The target is a DUF493 domain-containing protein from Flavobacteriales.

Target sequence: MEEFEGLKVQLEQTDFPQVYFFKFIVPNKNDNVARVSALYSSDTQVQMKPSSSGKFISMSAKQVMLSADEIISIYKKASAIEGIISL

Starting antibody Fv, numbered sequentially along each chain: VH: QVQLQQSGPELVRPGASVKMSCKASGYTSTGLFIHWVKQRPGQALEWIGMIFIDSGVLTLNQKFRGKATLNVDKSSNTAYMQLSSLTSEDSAVYYCARLRRTTAYWGQGTTLTVSS VL: DIQMTQSPASLSASVGETVTITCRASENIKYALTWYQQKQGKSPQLLVYNAKKLKEGVPSRFSGSGSGTQFSLKINSLQPEDFGGYFCQHSYSSPITFGGGTKLEVK

Co-folded model of the target and the binder:
Amino acid sequence: MEEFEGLKVQLEQTDFPQVYFFKFIVPNKNDNVARVSALYSSDTQVQMKPSSSGKFISMSAKQVMLSADEIISIYKKASAIEGIISL
Amino acid sequence: QVQLQQSGPELVRPGASVKMSCKASGYTSTGLFIHWVKQRPGQALEWIGMIFIDSGVLTLNQKFRGKATLNVDKSSNTAYMQLSSLTSEDSAVYYCARLRRTTAYWGQGTTLTVSS
Amino acid sequence: DIQMTQSPASLSASVGETVTITCRASENIKYALTWYQQKQGKSPQLLVYNAKKLKEGVPSRFSGSGSGTQFSLKINSLQPEDFGGYFCQHSYSSPITFGGGTKLEVK
Repeated sequence: MEEFEGLKVQLEQTDFPQVYFFKFIVPNKNDNVARVSALYSSDTQVQMKPSSSGKFISMSAKQVMLSADEIISIYKKASAIEGIISL
Repeated sequence: QVQLQQSGPELVRPGASVKMSCKASGYTSTGLFIHWVKQRPGQALEWIGMIFIDSGVLTLNQKFRGKATLNVDKSSNTAYMQLSSLTSEDSAVYYCARLRRTTAYWGQGTTLTVSS
Repeated sequence: DIQMTQSPASLSASVGETVTITCRASENIKYALTWYQQKQGKSPQLLVYNAKKLKEGVPSRFSGSGSGTQFSLKINSLQPEDFGGYFCQHSYSSPITFGGGTKLEVK
């Protein structure tokens, strides 16, 4: 069973629109910050915090989401980033 | 029961800015999303964007970047929209609305006329 | 962006007739389709949500059908109060978009 099917079922039981909190951890490479930032609309404020070692970056954002599928789409696009951790 | 009361009609000159309001009543401020929609006479509605009253987190339709600015005052349960650099293309009725999956509540509309 | 194509743009019918209005989405929106009625000079009123669910208080002569990319609103046995504007809306993803509308006029 795909990882996102359980999350989708849970999200479909919630009201929309909703403010959804995304948190991703990526390896600290030049293009990963841009790739994660591109998942969001340009209105979304993205907060970044490097790990103490500097090897990873925690990226957090809140975005108004209209449907469970819209949220899942962001997770699916994020999963294409090598080494990403979705929280 | 949710009610949305919009500010009155506006007559403005090209190049000016205008700010219109949408006051929500009959509901608590938490969990309230306000959508803004443009309707030109005889044309389809266009979604401008949405904003969460409680925090001001918003999503704007790309077509309205640089044109529309959305804000909120959560203490008064009021959403605001400012339109800048007005042209005749901005003449329309503007609605605020609470659009949920199973319900929709619309304000009465604010008519904006941009006239030289 | 998901485009909503609504047809027909105008429709003439008599009281007692049955009419159907359609909306096509450019992408699969599953059931995220809402139908509105809008009388001239008035705010939109929700008729059908989730493509097929009739809002409480809306007469049963209205019905919605479809999913994915093809949707219809059917009005059986038209009444005088049914004449006016109708349009669809999707809420699947940002931006929300609307059908171009149908003006239902008495013949």

All structures and binding outcomes here come from computation, not from laboratory measurement.

Q: What happens with VH V57I, in CDR-H2?

A: Predicted binding is stronger. VH V57 lies against target V19 and V64, whereas isoleucine keeps V19 and trades V64 for K62. Elsewhere, VL Y92 loses its hydrogen bond to target D69. The extra carbon may fit better against these strands, where the stem of a lysine offers nonpolar surface. This design becomes the baseline.

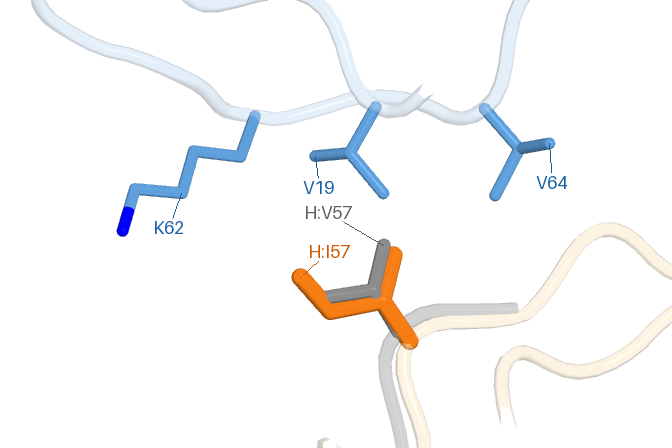
VH V57I with target V19, K62 and V64, showing the old side chain in gray, the new one in orange and target residues in blue. Dashes in these pictures mark polar contacts in a single prediction; only those that persist from model to model count as bonds in the text.

Q: What does VH L99K do in CDR-H3?

A: It weakens predicted binding. The leucine only grazes target P17, and lysine makes no lasting contact. The salt bridge to target D15 passes from VH R100 to VH R101, while VL K30 loses its packing against target D69 and VL Y92 regains its hydrogen bond there. These shifts suggest that the mutation disturbs the loop. Leucine stays.

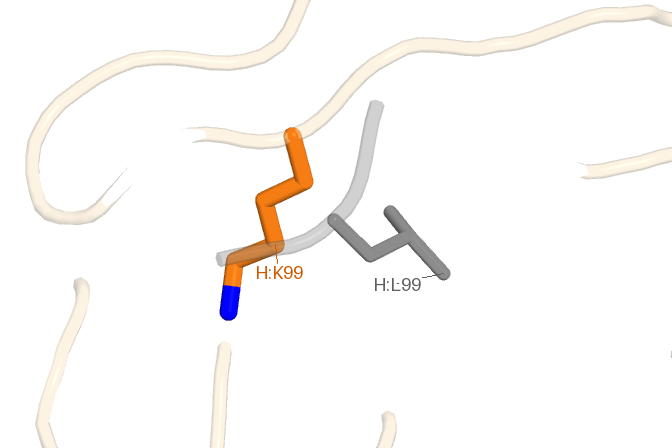
VH L99K, with no target residue near enough to draw.

Q: How does VL Y92H, in CDR-L3, compare with the baseline?

A: Predicted binding is essentially unchanged. Like tyrosine, histidine rests against target D69 and hydrogen-bonds through its backbone to target S67. A backbone bond needs no particular side chain, and the smaller ring appears to serve equally well. The baseline keeps tyrosine.

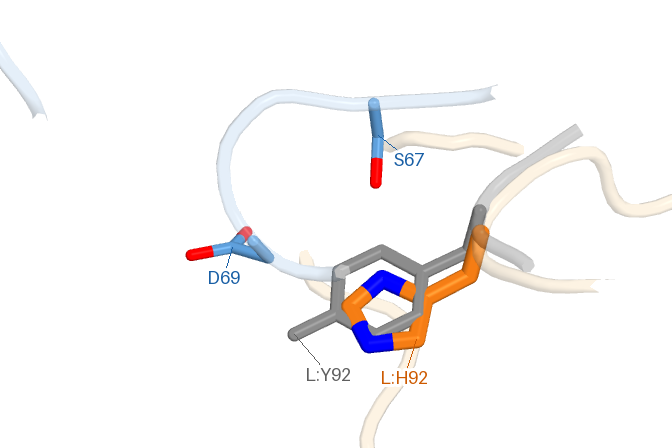
VL Y92H beside target S67 and D69.

Q: What is the effect of VH L58D, in CDR-H2?

A: Predicted binding is much weaker. Leucine sits against target D43, so aspartate puts one negative charge beside another. The backbone hydrogen bond from framework residue VH L60 to D43 also disappears, although VH I57 gains contact with target V64. Repulsion probably unsettles this edge of the interface, and the mutation is dropped.

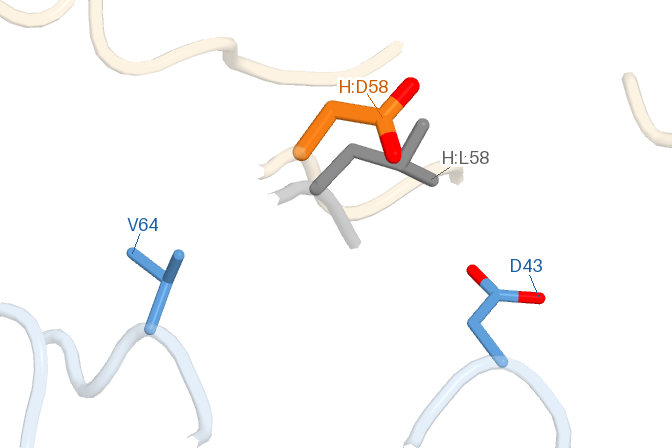
VH L58D with target D43 and V64.

Q: What about VH L99V?

A: Predicted binding is reduced. Valine brushes target P17 just as leucine does, and VL Y92 regains its hydrogen bond to target D69, so the contacts do not explain the loss. Since both lysine and valine fare worse, leucine's particular shape may help support CDR-H3. It remains in the baseline.

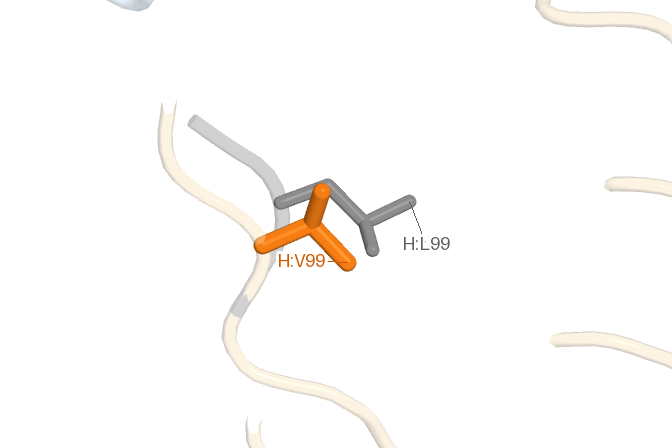
VH L99V, with no target residue within drawing range.

Q: How does the design respond to VL K30R, in CDR-L1?

A: Predicted binding stays about level. Lysine leans on target D69 and forms a salt bridge with it, while lying near the like-charged target K8. Arginine keeps the bridge and adds one to target E12, but loses the packing and remains close to K8. The gain and loss may cancel, and lysine is retained.

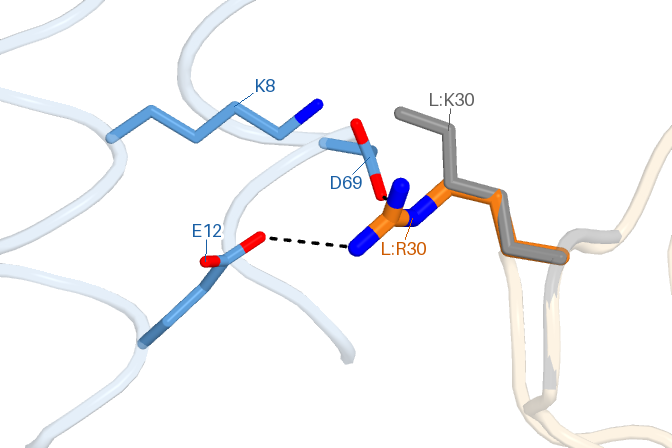
VL K30R among target K8, E12 and D69.

Q: What comes of VH F33W, in CDR-H1?

A: Predicted binding is sharply reduced. Phenylalanine nestles against target P17, Q18, V19 and V64. Tryptophan touches the same residues and adds a hydrogen bond to the P17 backbone, so the contacts alone do not account for the drop. Its larger ring may be too bulky for this spot, and it is not kept.

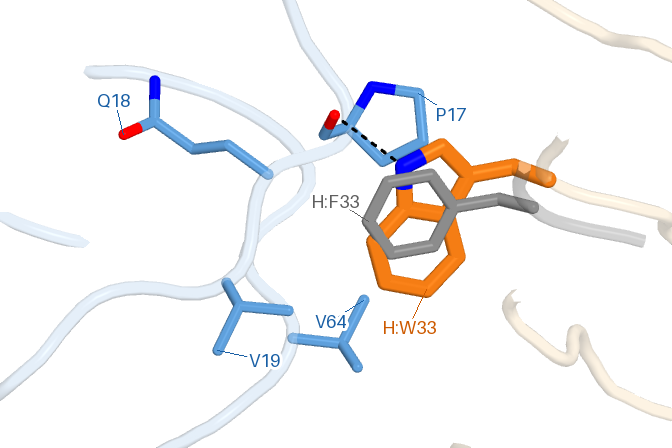
VH F33W with target P17, Q18, V19 and V64.

Q: What comes of VH F33I?

A: Predicted binding is improved. Isoleucine keeps the ring's contacts with target P17, Q18 and V64 but gives up V19, as does VH I57. Taken with the tryptophan result, this suggests that a compact hydrophobic side chain lets the surfaces settle together more comfortably. The baseline now carries VH V57I and VH F33I.

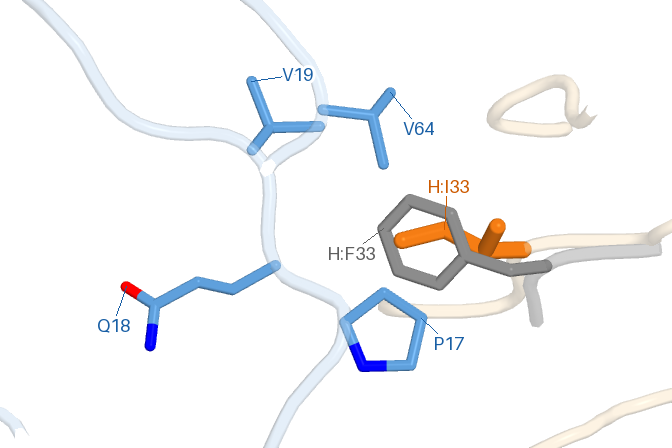
VH F33I with target P17, Q18, V19 and V64.

Q: How does VL Y92H behave on this baseline?

A: Again, predicted binding is about the same. Both rings lie against target D69, and the backbone bond to target S67 persists. The change at VH 33 does not seem to alter what this position tolerates, and tyrosine stays.

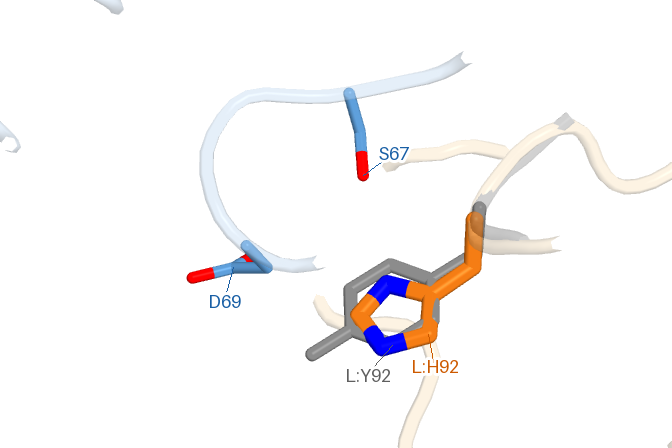
VL Y92H next to target S67 and D69.

Q: What happens when VH L58D and VL Y92F are made together?

A: The pair makes predicted binding far weaker. VL F92 preserves tyrosine's contacts with target S67 and D69. VH D58 replaces leucine's packing against target D43 with a like-charge encounter, and VH L60 again loses its backbone bond to D43, though VH T59 gains a hydrogen bond to the backbone of target V64. The aspartate is the likely cause, since it produces a large loss alone on the earlier baseline. Neither mutation is kept.

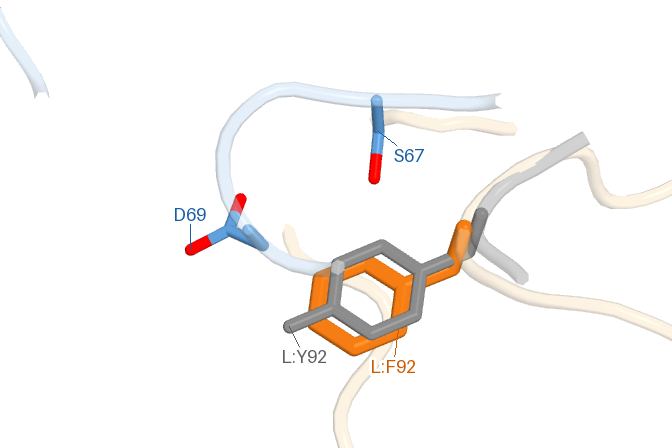
VL Y92F with target S67 and D69.

Q: What does VL K30R do with VH I33 in place?

A: It leaves predicted binding essentially where it is. Arginine once more bridges to target E12 as well as D69, gives up lysine's packing against D69 and sits near target K8. Either positive residue seems adequate here, so the baseline is unaltered.

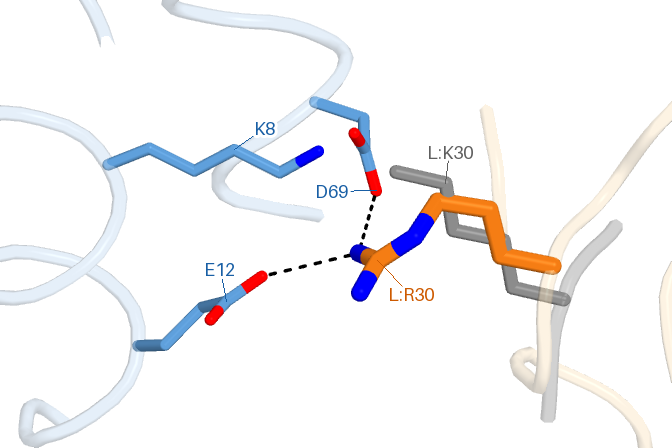
VL K30R near target K8, E12 and D69.

Q: How does VH R101H, in CDR-H3, fare?

A: Predicted binding shows no clear change. Arginine hydrogen-bonds to the backbone of target T14, and its own backbone pairs with that of target F16. Histidine loses these bonds, instead settling against target F16 and S67 and hydrogen-bonding to the backbone of target L66. The two arrangements appear to be of similar worth, and the baseline keeps arginine.

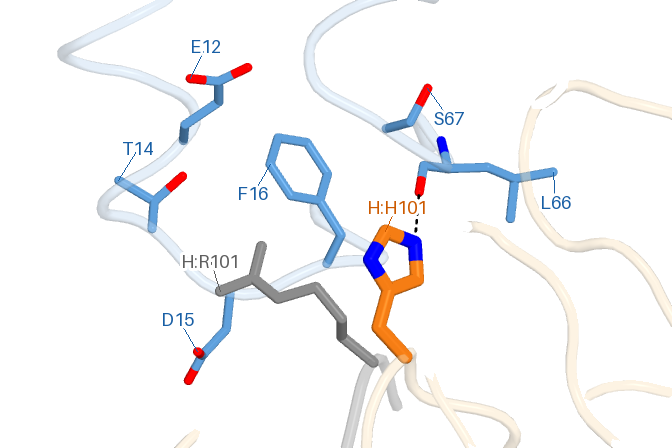
VH R101H with target residues including T14, F16, L66 and S67.

Q: What is the result of VH G31N, in CDR-H1?

A: Predicted binding is about unchanged. Glycine has no consistent contact with the target, and asparagine only skims target P17 and Q18. There seems to be room for a side chain, but so light a touch adds little. Glycine stays.

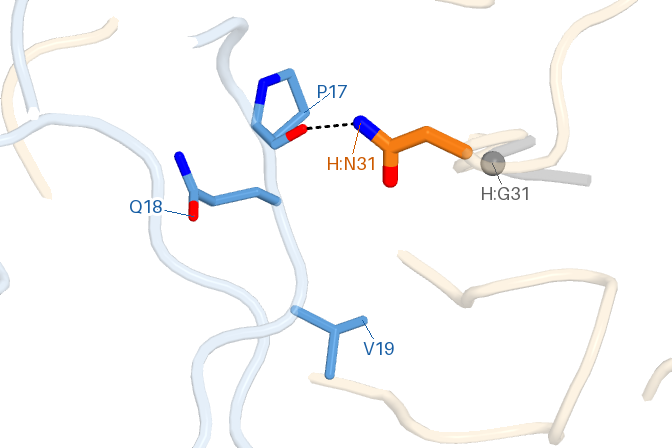
VH G31N near target P17, Q18 and V19.

Q: What about combining VL K30R and VL Y92H?

A: Together they leave predicted binding much the same, as each does separately. VL R30 exchanges packing against target D69 for an added salt bridge to target E12, while VL H92 maintains the contacts with target S67 and D69. Although both meet D69, they show no sign of reinforcing each other, and neither is carried forward.

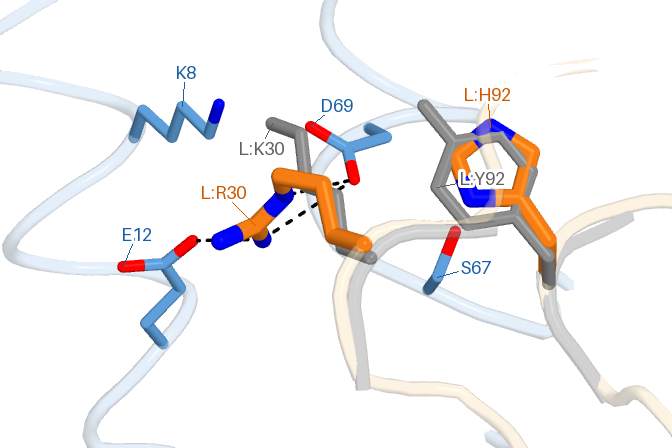
VL Y92H and VL K30R with target K8, E12, S67 and D69.

Q: What follows from VH L58S?

A: Predicted binding is weaker. Serine scarcely reaches target D43, against which leucine rests. Because serine is uncharged, the result suggests that leucine's bulk is useful in itself, with repulsion adding to the larger penalty for aspartate. Leucine is retained.

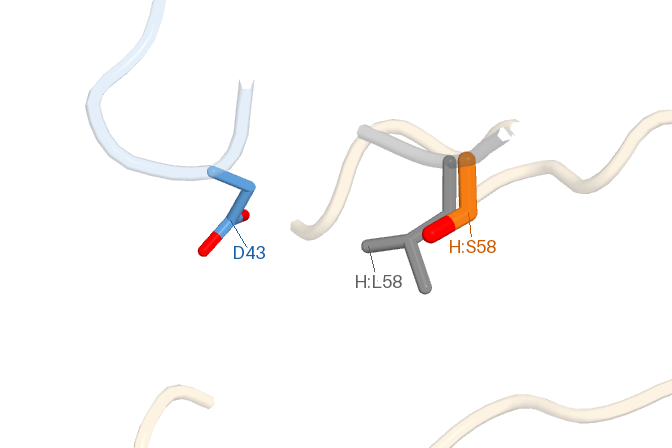
VH L58S beside target D43.

Q: What does VL K55A do in CDR-L2?

A: It makes no appreciable difference to predicted binding. Neither lysine nor alanine is in sustained contact with the target, which probably explains why removing this charge matters so little. The baseline stands.

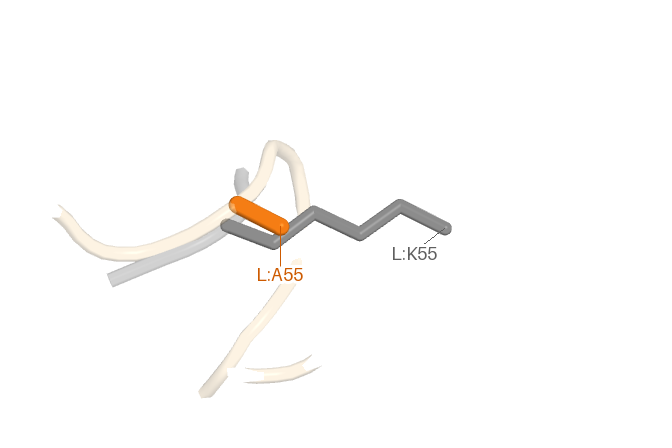
VL K55A, with no target residue close enough to show.

Q: How does VH F52E, in CDR-H2, turn out?

A: Predicted binding holds roughly steady. Phenylalanine lies against target V19, and glutamate does too. Its carbon stem may supply the contact while its charge faces solvent, so an aromatic ring appears unnecessary. The baseline keeps phenylalanine.

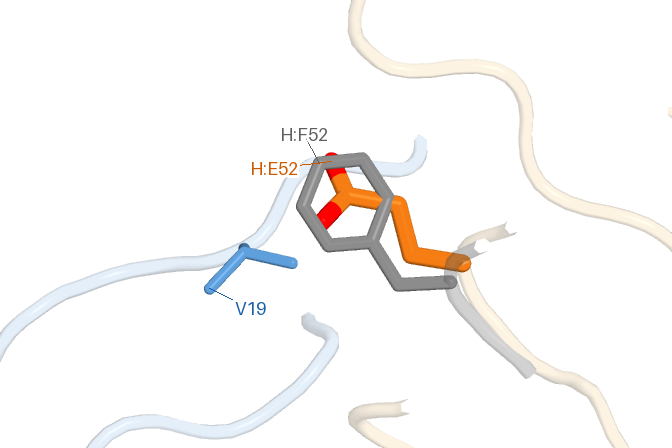
VH F52E next to target V19.

Q: What happens when VH R101H is paired with VL A32L, in CDR-L1?

A: The combination gives stronger predicted binding. VH H101 gives up arginine's bond to target T14, rests against target F16 and S67, and hydrogen-bonds to the backbone of target L66. This time it also preserves the backbone pairing with F16. VL L32 lightly touches S67, where alanine has no stable contact, and VL Y92 recovers its hydrogen bond to target D69.

Histidine alone makes no clear difference, so leucine appears to contribute, perhaps by steadying the loops around S67. It is never tried by itself, however, and may depend on the histidine. Both mutations join the baseline.

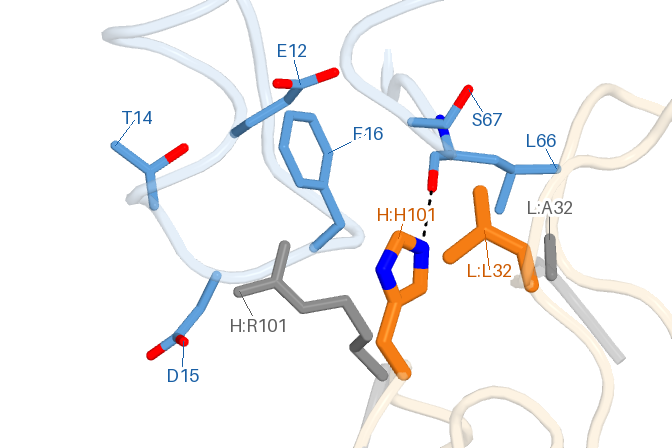
VH R101H and VL A32L with target residues including T14, F16, L66 and S67.

Q: Which design is best overall?

A: It is the one carrying VH F33I, VH V57I, VH R101H and VL A32L. Its predicted binding is much stronger than that of the starting design, and its interface is modelled with confidence.

Final sequence: VH: QVQLQQSGPELVRPGASVKMSCKASGYTSTGLIIHWVKQRPGQALEWIGMIFIDSGILTLNQKFRGKATLNVDKSSNTAYMQLSSLTSEDSAVYYCARLRHTTAYWGQGTTLTVSS VL: DIQMTQSPASLSASVGETVTITCRASENIKYLLTWYQQKQGKSPQLLVYNAKKLKEGVPSRFSGSGSGTQFSLKINSLQPEDFGGYFCQHSYSSPITFGGGTKLEVK

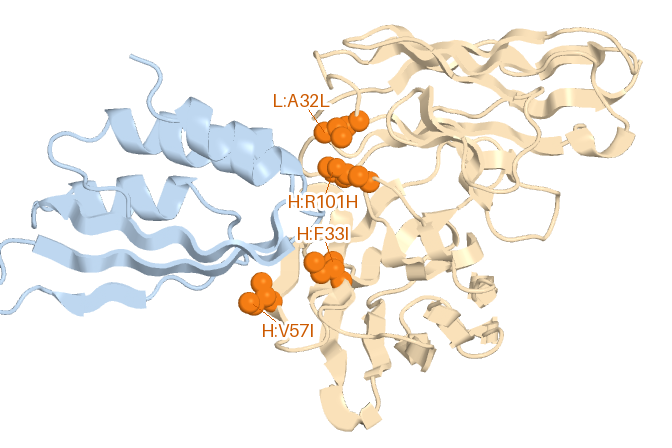
The whole final complex, with the target in pale blue, the binder in pale orange and the side chains that differ from the start as orange spheres.

Q: What does this target want from a binder?

A: The predictions favor well-fitted hydrophobic side chains over the target's strands and adjoining loops. Isoleucine suits VH 33, against target P17, Q18 and V64, and VH 57, against target K62. VH M50 covers target V64 and L66, and VL I96 also meets L66, though neither is varied. Near target F16, L66 and S67, the favored pairing is histidine at VH 101 with leucine at VL 32.

The target's acidic residues are met by positive partners: VH R100 for D15, VH R65 for D43, and lysine or arginine at VL 30 for D69. Backbone hydrogen bonds from VH L60, VL Y92 and VL S94 reach target D43, S67 and E70, respectively. VL 92 accepts tyrosine or histidine, and the substitutions tried at VH 31, VH 52 and VL 55 are also tolerated.

The predictions favor keeping leucine at both VH 58 and VH 99. They argue against tryptophan at VH 33, lysine or valine at VH 99, and serine or especially aspartate at VH 58, beside target D43. An added hydrogen bond or salt bridge does not by itself ensure stronger predicted binding on this surface.